Client: Which surface of the target does this nanobody cover? The target is molybdopterin converting factor subunit 1.

Target sequence: MKVRILYFARLRETLSIDEETIELPERTTVETLLGILKNRHQALRRLRFLVAVNAEYASPNRGLREGDVIALFPPVSGG

Starting nanobody: QVQLQESGGGLVQAGGSLRLSCAASGNTSSILWTGWYRQAPGKEREFVAAIFTNGAINYADSVKGRFTISRDNAKNTVYLQMNSLKPEDTAVYYCASSNKKYWGQGTQVTVSS

The predicted pose of the binder on its target:
């Protein structure tokens, strides 16, 4: 299945990537995807961020589906 | 520019075991996961198992508890240990990596009653 990863604000700037598409096997969760992204982009390990799937906050165990859009963005300041 | 080579298929009695191998060559540093799919005659290709570079593993429900996927990073090889085989497991097994475009040629597994 294909999913799109969007990187916003400081994440985009730090990684020098605004988006990428990744082919994933079935049964992949948000938690598994984040682990893979942190291995590919080690700077992501040092950043604080929130995760939304199709514009909704998502739990780590949420299963991903074809065409899902996963947005990574920093929390608001002071937050 | 990844090439995948499957091996280890064959004919086995129901209840028996086989171990499939998927050897990867080429630009393997870009691989995020390696997995197995299978296609029985007249059916669509279906997911079996996948292992990610961080060690996470996915299984289809139909094989959980019977099949085990593993990886040997030194050999760039992923294994599928298939135990308690059933006639329903009869299929051509394909290895795939993080892009479904990188399929091997397949290895036949036939499980007789």
């Amino acid at each position: 299945m294909k999913v799109r990863i969007l990187y916003f604000a400081r994440l985009r700037e730090t990684l020098s990537i605004d988006e990428e598409t990744i082919e994933l096997p079935e049964r992949t969760t948000v938690e598994t995807l984040l682990g893979i992204l942190k291995n590919r982009h080690q700077a992501l390990r040092r950043l604080r961020f929130l995760v939304a799937v199709n514009a909704e906050y998502a739990s780590p165990n949420r299963g991903l589906r074809e065409g899902d859009v996963i947005a990574l963005f920093p929390p608001v300041s002071g937050g | 520019q990844v090439q995948l080579q499957e091996s280890g298929g064959g004919l086995v009695q129901a209840g028996g075991s086989l171990r499939l191998s998927c050897a990867a060559s080429g630009n393997t540093s870009s691989i995020l996961w390696t997995g197995w799919y299978r296609q029985a005659p007249g059916k669509e290709r279906e997911f079996v198992a996948a292992i990610f570079t961080n060690g996470a593993i996915n299984y289809a429900d139909s094989v959980k508890g019977r099949f085990t996927i593993s990886r040997d990073n030194a050999k760039n090889t992923v294994y599928l240990q298939m135990n308690s085989l059933k006639p329903e497991d009869t299929a051509v097994y394909y290895c795939a990596s993080s892009n479904k475009k990188y399929w091997g040629q397949g290895t036949q597994v036939t499980v007789s009653s």

Consultant: It covers the end of a strand around Glu23, the loop from Pro25 to Thr28, and the neighboring helix face bearing Thr32 and Ile36. Numbering is sequential along each chain, with no antibody scheme. All structures and binding changes here are computed predictions, unconfirmed by measurement.

Client: The first step is tyrosine 59 to tryptophan, in the binder's CDR2. What happens?

Consultant: The mutation is predicted to be neutral. Both rings only graze the target's Arg27, so the larger one seems to have little extra surface to bury. The starting design remains the current lead.

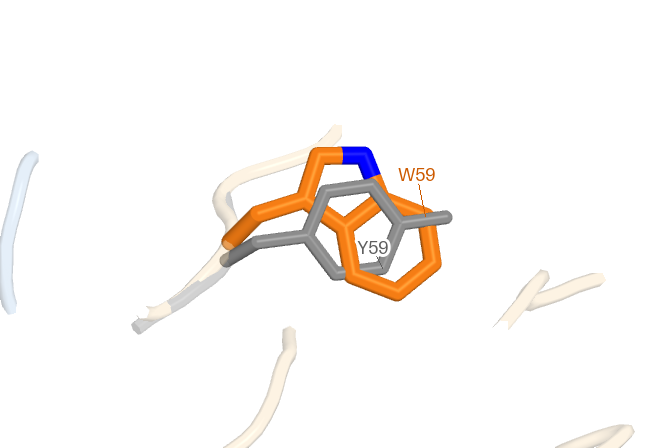
Tyrosine 59 to tryptophan, with no target residue near enough to draw; close-ups show old side chains in gray, new ones in orange and target residues in blue. Dashes in these pictures mark polar contacts in a single prediction; the discussion ignores those that don't recur across predictions.

Client: What about alanine 56 to serine, also in CDR2?

Consultant: That is predicted to weaken binding. Ala56 lightly touches the target's Thr32, while the serine variant yields no reliable binding arrangement. A hydroxyl may be costly to bury here, but that is only an inference. Alanine stays.

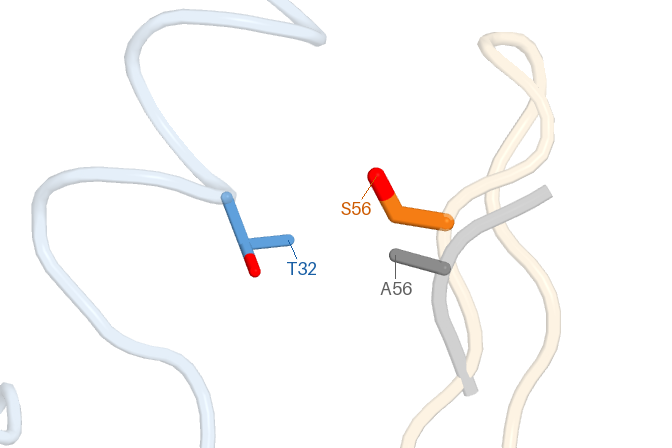
Alanine 56 to serine, beside the target's Thr32.

Client: And asparagine 54 to isoleucine, in the same loop?

Consultant: This one is computed to be favorable. Asn54 rests against the target's Ile36, and isoleucine keeps that contact while extending along the helix to Gly35 and Asn39. Glycine leaves the helix surface exposed, and a branched hydrocarbon probably covers it and the neighboring Ile36 better than a polar amide does. The Ile54 variant becomes the current lead.

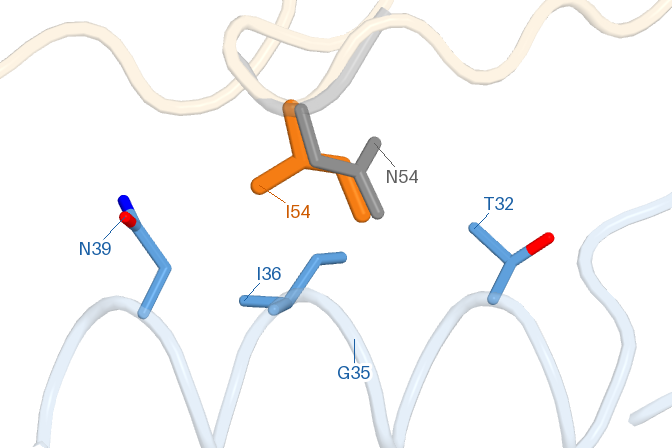
Asparagine 54 to isoleucine, with the target's Thr32, Gly35, Ile36 and Asn39.

Client: How does it fare with phenylalanine 52 to methionine and alanine 56 to serine in CDR2, plus lysine 100 to arginine in CDR3?

Consultant: The combination is predicted to be strongly deleterious. Phe52 spans the target's Pro25, Thr28, Thr32 and Ile36, whereas methionine retains only Pro25 and Thr32. Ser56 sits more loosely against Thr32 than alanine does. Arg100 preserves lysine's salt bridge to the target's Glu23, and the binder's Leu32 gains contact with Ile22. The thinner CDR2 packing is a plausible cause, but this step cannot assign blame to a single mutation. None is kept.

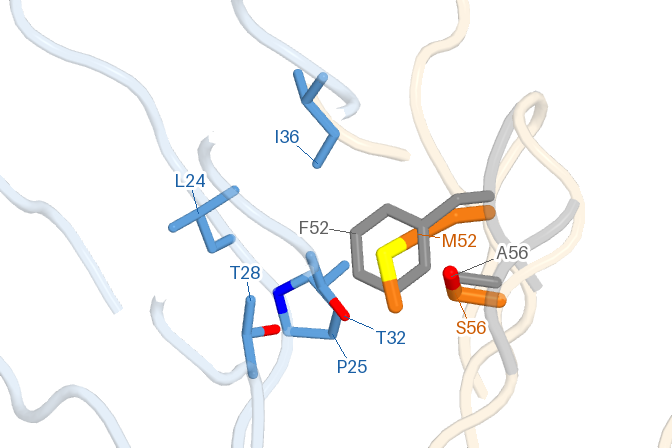
Phenylalanine 52 to methionine and alanine 56 to serine, with the target's Pro25, Thr28, Thr32 and Ile36.

Client: Suppose we combine tyrosine 59 to tryptophan with two CDR3 mutations, asparagine 99 to serine and lysine 100 to arginine?

Consultant: Together they are predicted to strengthen binding. Asn99 hardly reaches the target's Glu23, but serine forms a hydrogen bond with it. Lys100 pairs with Glu23 alone, while arginine forms salt bridges with both Glu23 and Glu26 and adds a hydrogen bond from its backbone to Glu23. Its broad, positively charged tip suits neighboring carboxylates.

Trp59 still only brushes Arg27 and is predicted to be neutral on its own, so the CDR3 pair is the likelier source of the gain. All three mutations enter the current lead.

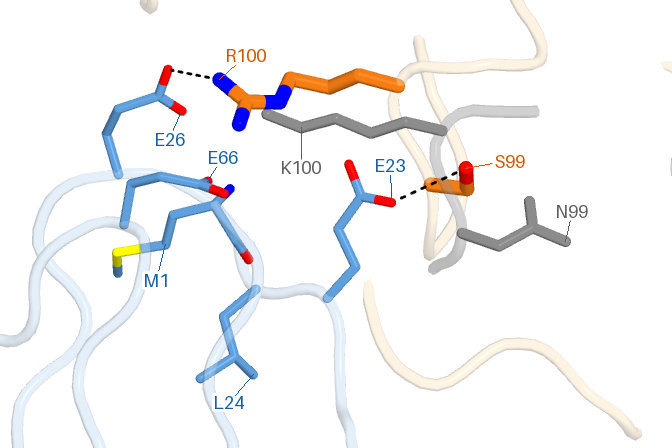
Lysine 100 to arginine and asparagine 99 to serine, with target residues including Glu23 and Glu26.

Client: What does phenylalanine 52 to leucine do in CDR2?

Consultant: It is predicted to weaken binding sharply. Leucine holds on to the target's Pro25 and Ile36 but loses Thr28 and Thr32. The binder's Leu32 picks up contact with Arg40, while Arg100 loses its backbone hydrogen bond to Glu23. Methionine and leucine each cover only part of phenylalanine's footprint, which suggests that a broad, flat ring is needed to span the target's loop and helix. Phe52 stays.

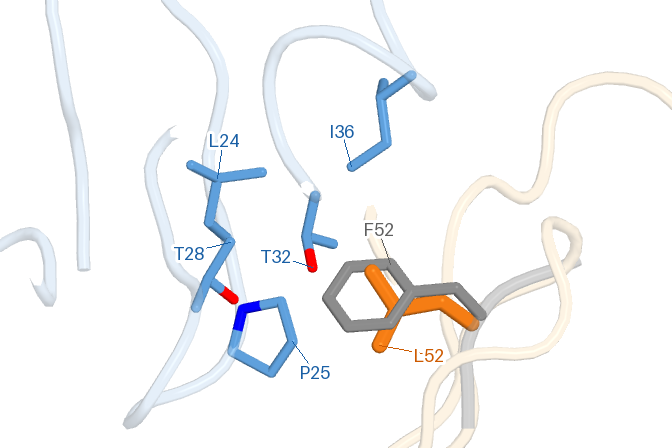
Phenylalanine 52 to leucine, with the target's Pro25, Thr28, Thr32 and Ile36.

Client: Next is alanine 50 to tyrosine and asparagine 58 to methionine in CDR2, with arginine 100 to phenylalanine in CDR3.

Consultant: That set is computed to be highly unfavorable. In the current lead, Ala50 lies against the target's Pro25, Asn58 hydrogen-bonds to Thr28 and the Glu26 backbone, and Arg100 pairs with Glu23 and Glu26. The variant cannot be placed on the target with confidence. Tyrosine could crowd the proline, methionine lacks the amide, and phenylalanine has no charge, but their effects cannot be separated here. The set is dropped.

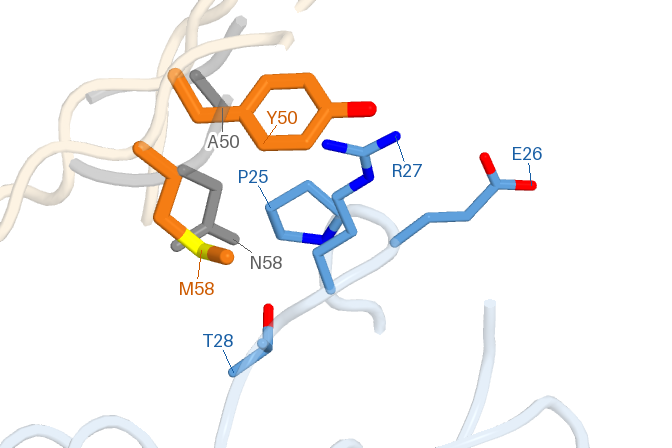
Asparagine 58 to methionine and alanine 50 to tyrosine, with the target's Pro25, Glu26, Arg27 and Thr28.

Client: And alanine 50 to threonine by itself?

Consultant: The predicted effect is strongly deleterious. Alanine's methyl group sits against the target's Pro25, and with threonine no dependable complex emerges. The space probably has little room for a branched, partly polar side chain, a reading also consistent with the tyrosine-containing variant. Ala50 is retained.

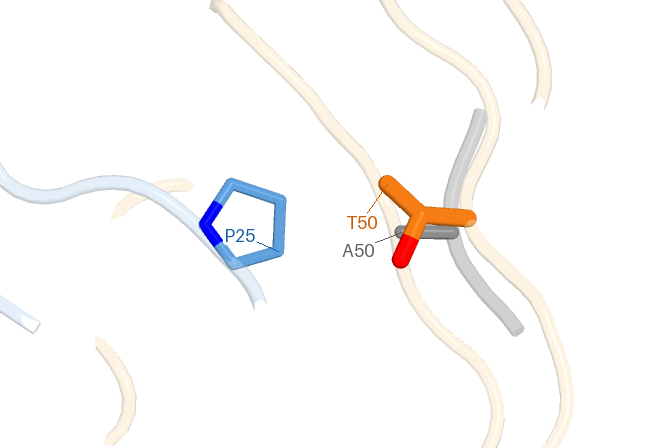
Alanine 50 to threonine, beside the target's Pro25.

Client: How about arginine 100 to asparagine, in CDR3?

Consultant: Binding is predicted to weaken. The salt bridges to the target's Glu23 and Glu26 disappear, as does the backbone hydrogen bond, leaving only a glancing contact with Glu23. Asparagine is polar but short and uncharged, so this position appears to need reach and positive charge. The current lead keeps arginine.

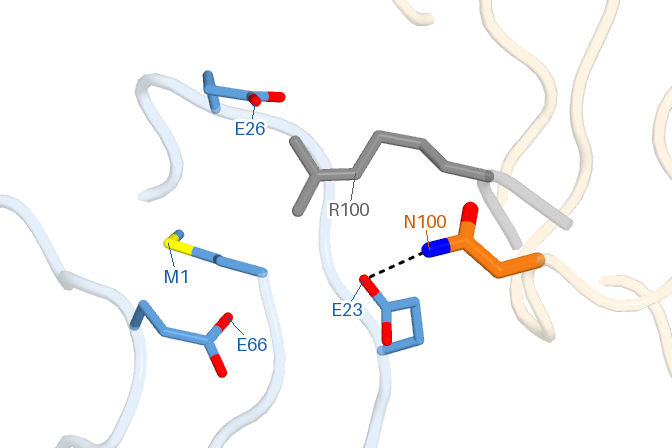
Arginine 100 to asparagine, with target residues including Glu23 and Glu26.

Client: What comes of leucine 32 to isoleucine, in CDR1?

Consultant: It is predicted to be beneficial. In the current lead, the binder's Leu32 skims the target's Ile22 and Arg40, and isoleucine adds an equally light touch on Ile36. Such faint contacts do not really explain the gain. Branching closer to the backbone might improve the fit or steady CDR1, though that is conjecture. Ile32 joins the current lead.

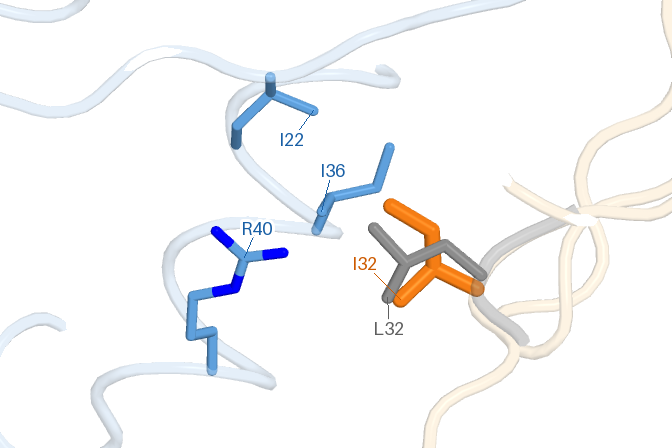
Leucine 32 to isoleucine, with the target's Ile22, Ile36 and Arg40.

Client: And asparagine 58 to isoleucine, in CDR2?

Consultant: A large weakening of binding is predicted. Asn58 lies along the target's Arg27 and hydrogen-bonds to Thr28 and the Glu26 backbone, whereas the isoleucine variant has no trustworthy placement. An amide can both donate and accept hydrogen bonds, and a hydrocarbon of similar size would presumably leave those polar groups covered without partners. Asn58 stays.

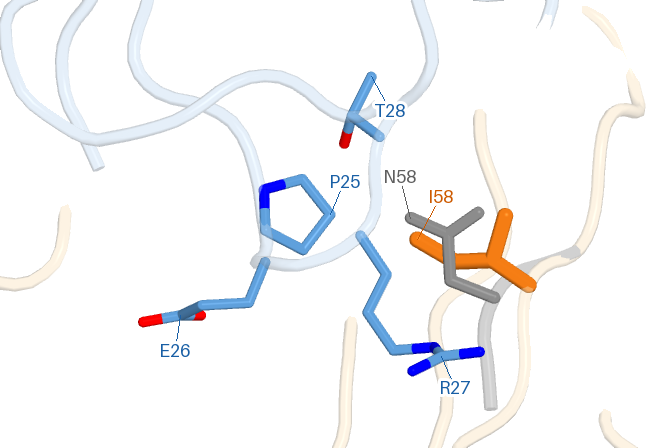
Asparagine 58 to isoleucine, with the target's loop from Pro25 to Thr28.

Client: What is the effect of serine 99 to alanine, in CDR3?

Consultant: It is computed to be unfavorable. Removing the hydroxyl removes the hydrogen bond to the target's Glu23, and alanine makes no lasting contact in its place. The binder's Arg100 also loses its backbone bond to Glu23. This suggests that serine both binds the carboxylate and helps position its neighbor, so it is kept.

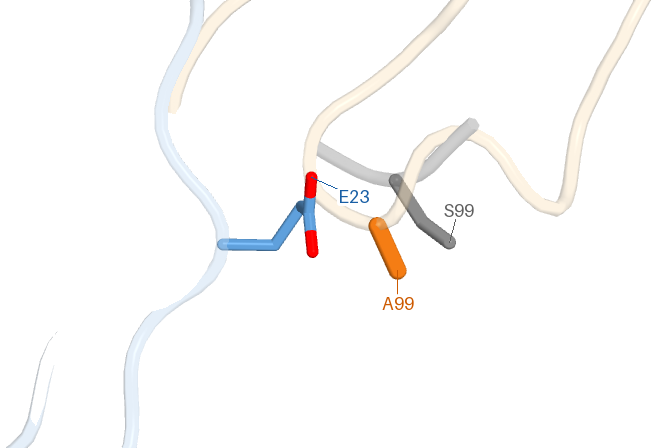
Serine 99 to alanine, beside the target's Glu23.

Client: What about tryptophan 33 to histidine, in CDR1?

Consultant: That mutation is predicted to be severely deleterious. Trp33 lies across the target's Glu23, Leu24 and Pro25 and hydrogen-bonds to the Glu23 backbone. With histidine, the binding arrangement becomes uncertain. Histidine can also donate a hydrogen bond, but its smaller, more polar ring probably cannot match tryptophan's reach and coverage. The current lead is unchanged.

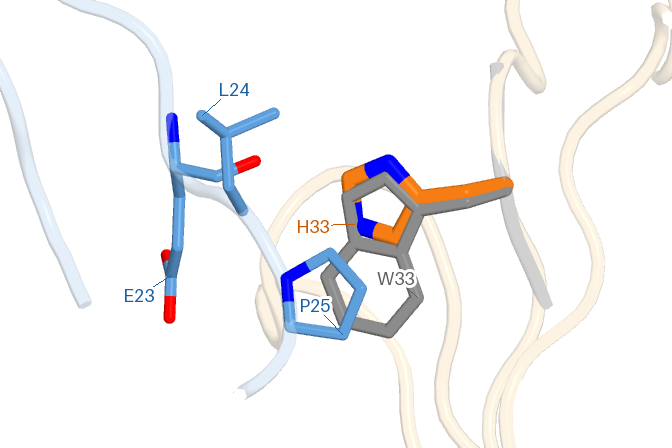
Tryptophan 33 to histidine, with the variant laid onto the earlier design's pose beside the target's Glu23, Leu24 and Pro25.

Client: How does isoleucine 54 to phenylalanine fare, in CDR2?

Consultant: It is computed to be very unfavorable. The ring keeps the target's Gly35 and Ile36 but trades Asn39 for Thr32. Although the binder's Ile32 settles closer to Ile36, Phe52 loses Thr28, Ala56 loses Thr32, and Arg100 loses its backbone bond to Glu23. The bulkier side chain seems to disturb the seating of its neighbors, so hydrophobicity alone is not enough here. Ile54 stays.

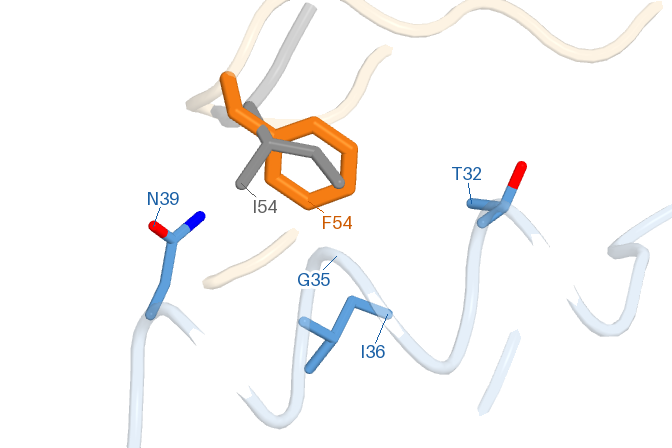
Isoleucine 54 to phenylalanine, with the target's Thr32, Gly35, Ile36 and Asn39.

Client: And tryptophan 33 to valine, in CDR1?

Consultant: Binding is predicted to be much weaker, and no convincing complex is modelled. Valine is hydrophobic, but it has no side-chain donor for the target's Glu23 backbone and is too short to cover the stretch through Pro25. Taken with histidine, it suggests that the position needs the whole indole ring. Trp33 is retained.

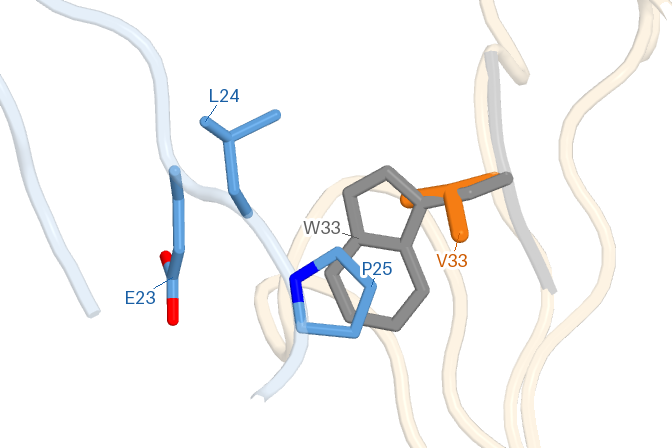
Tryptophan 33 to valine, with the variant laid onto the earlier design's pose beside the target's Glu23, Leu24 and Pro25.

Client: What happens with asparagine 58 to alanine, in CDR2?

Consultant: This is predicted to be strongly deleterious. Alanine still contacts the target's Arg27, and the binder's Phe47 gains contact with Pro25, but the hydrogen bonds to Thr28 and the Glu26 backbone are gone. Since both small and larger nonpolar replacements fare badly, the missing amide is a likelier explanation than crowding. Asn58 stays.

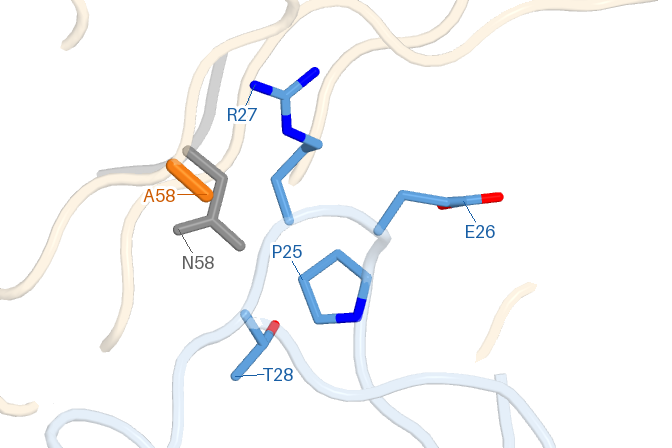
Asparagine 58 to alanine, with the target's loop from Pro25 to Thr28.

Client: Which design comes out best overall?

Consultant: The current lead, which carries leucine 32 to isoleucine, asparagine 54 to isoleucine, tyrosine 59 to tryptophan, asparagine 99 to serine and lysine 100 to arginine. It is predicted to bind far more strongly than the starting nanobody, with moderate confidence in the modelled interface.

Final sequence: QVQLQESGGGLVQAGGSLRLSCAASGNTSSIIWTGWYRQAPGKEREFVAAIFTIGAINWADSVKGRFTISRDNAKNTVYLQMNSLKPEDTAVYYCASSSRKYWGQGTQVTVSS

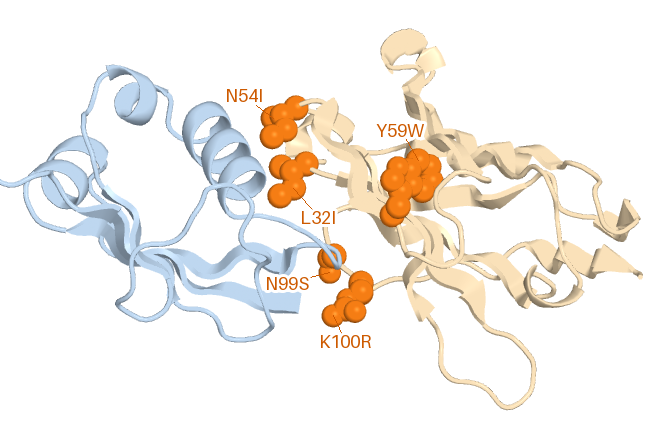
The whole final complex, with the target in pale blue, the binder in pale orange and the side chains that differ from the start as orange spheres.

Client: So what does this target want from a binder?

Consultant: The predictions favor close, shape-matched packing around the target's Pro25 and helix. On the binder, that means tryptophan at 33, phenylalanine at 52, alanines at 50 and 56, and a medium-sized branched hydrocarbon at 54. Isoleucine is preferred to leucine at 32, for unclear reasons.

The polar surface calls for specific partners: Asn58 for the target's Thr28 and Glu26 backbone, Ser99 for Glu23, and Arg100 for both glutamates. In the binder's framework, Tyr37 hydrogen-bonds to Glu26, Phe47 rests against the target loop, and Asp61 pairs with Arg27, though no step tests them. Position 59 accepts tyrosine or tryptophan, and in the final model it bonds to Arg27 through its backbone.

The predictions argue against shrinking the aromatics at 33 and 52, enlarging the alanines at 50 and 56, putting a bulky ring at 54, or removing the amide at 58, the hydroxyl at 99 or the positive charge at 100.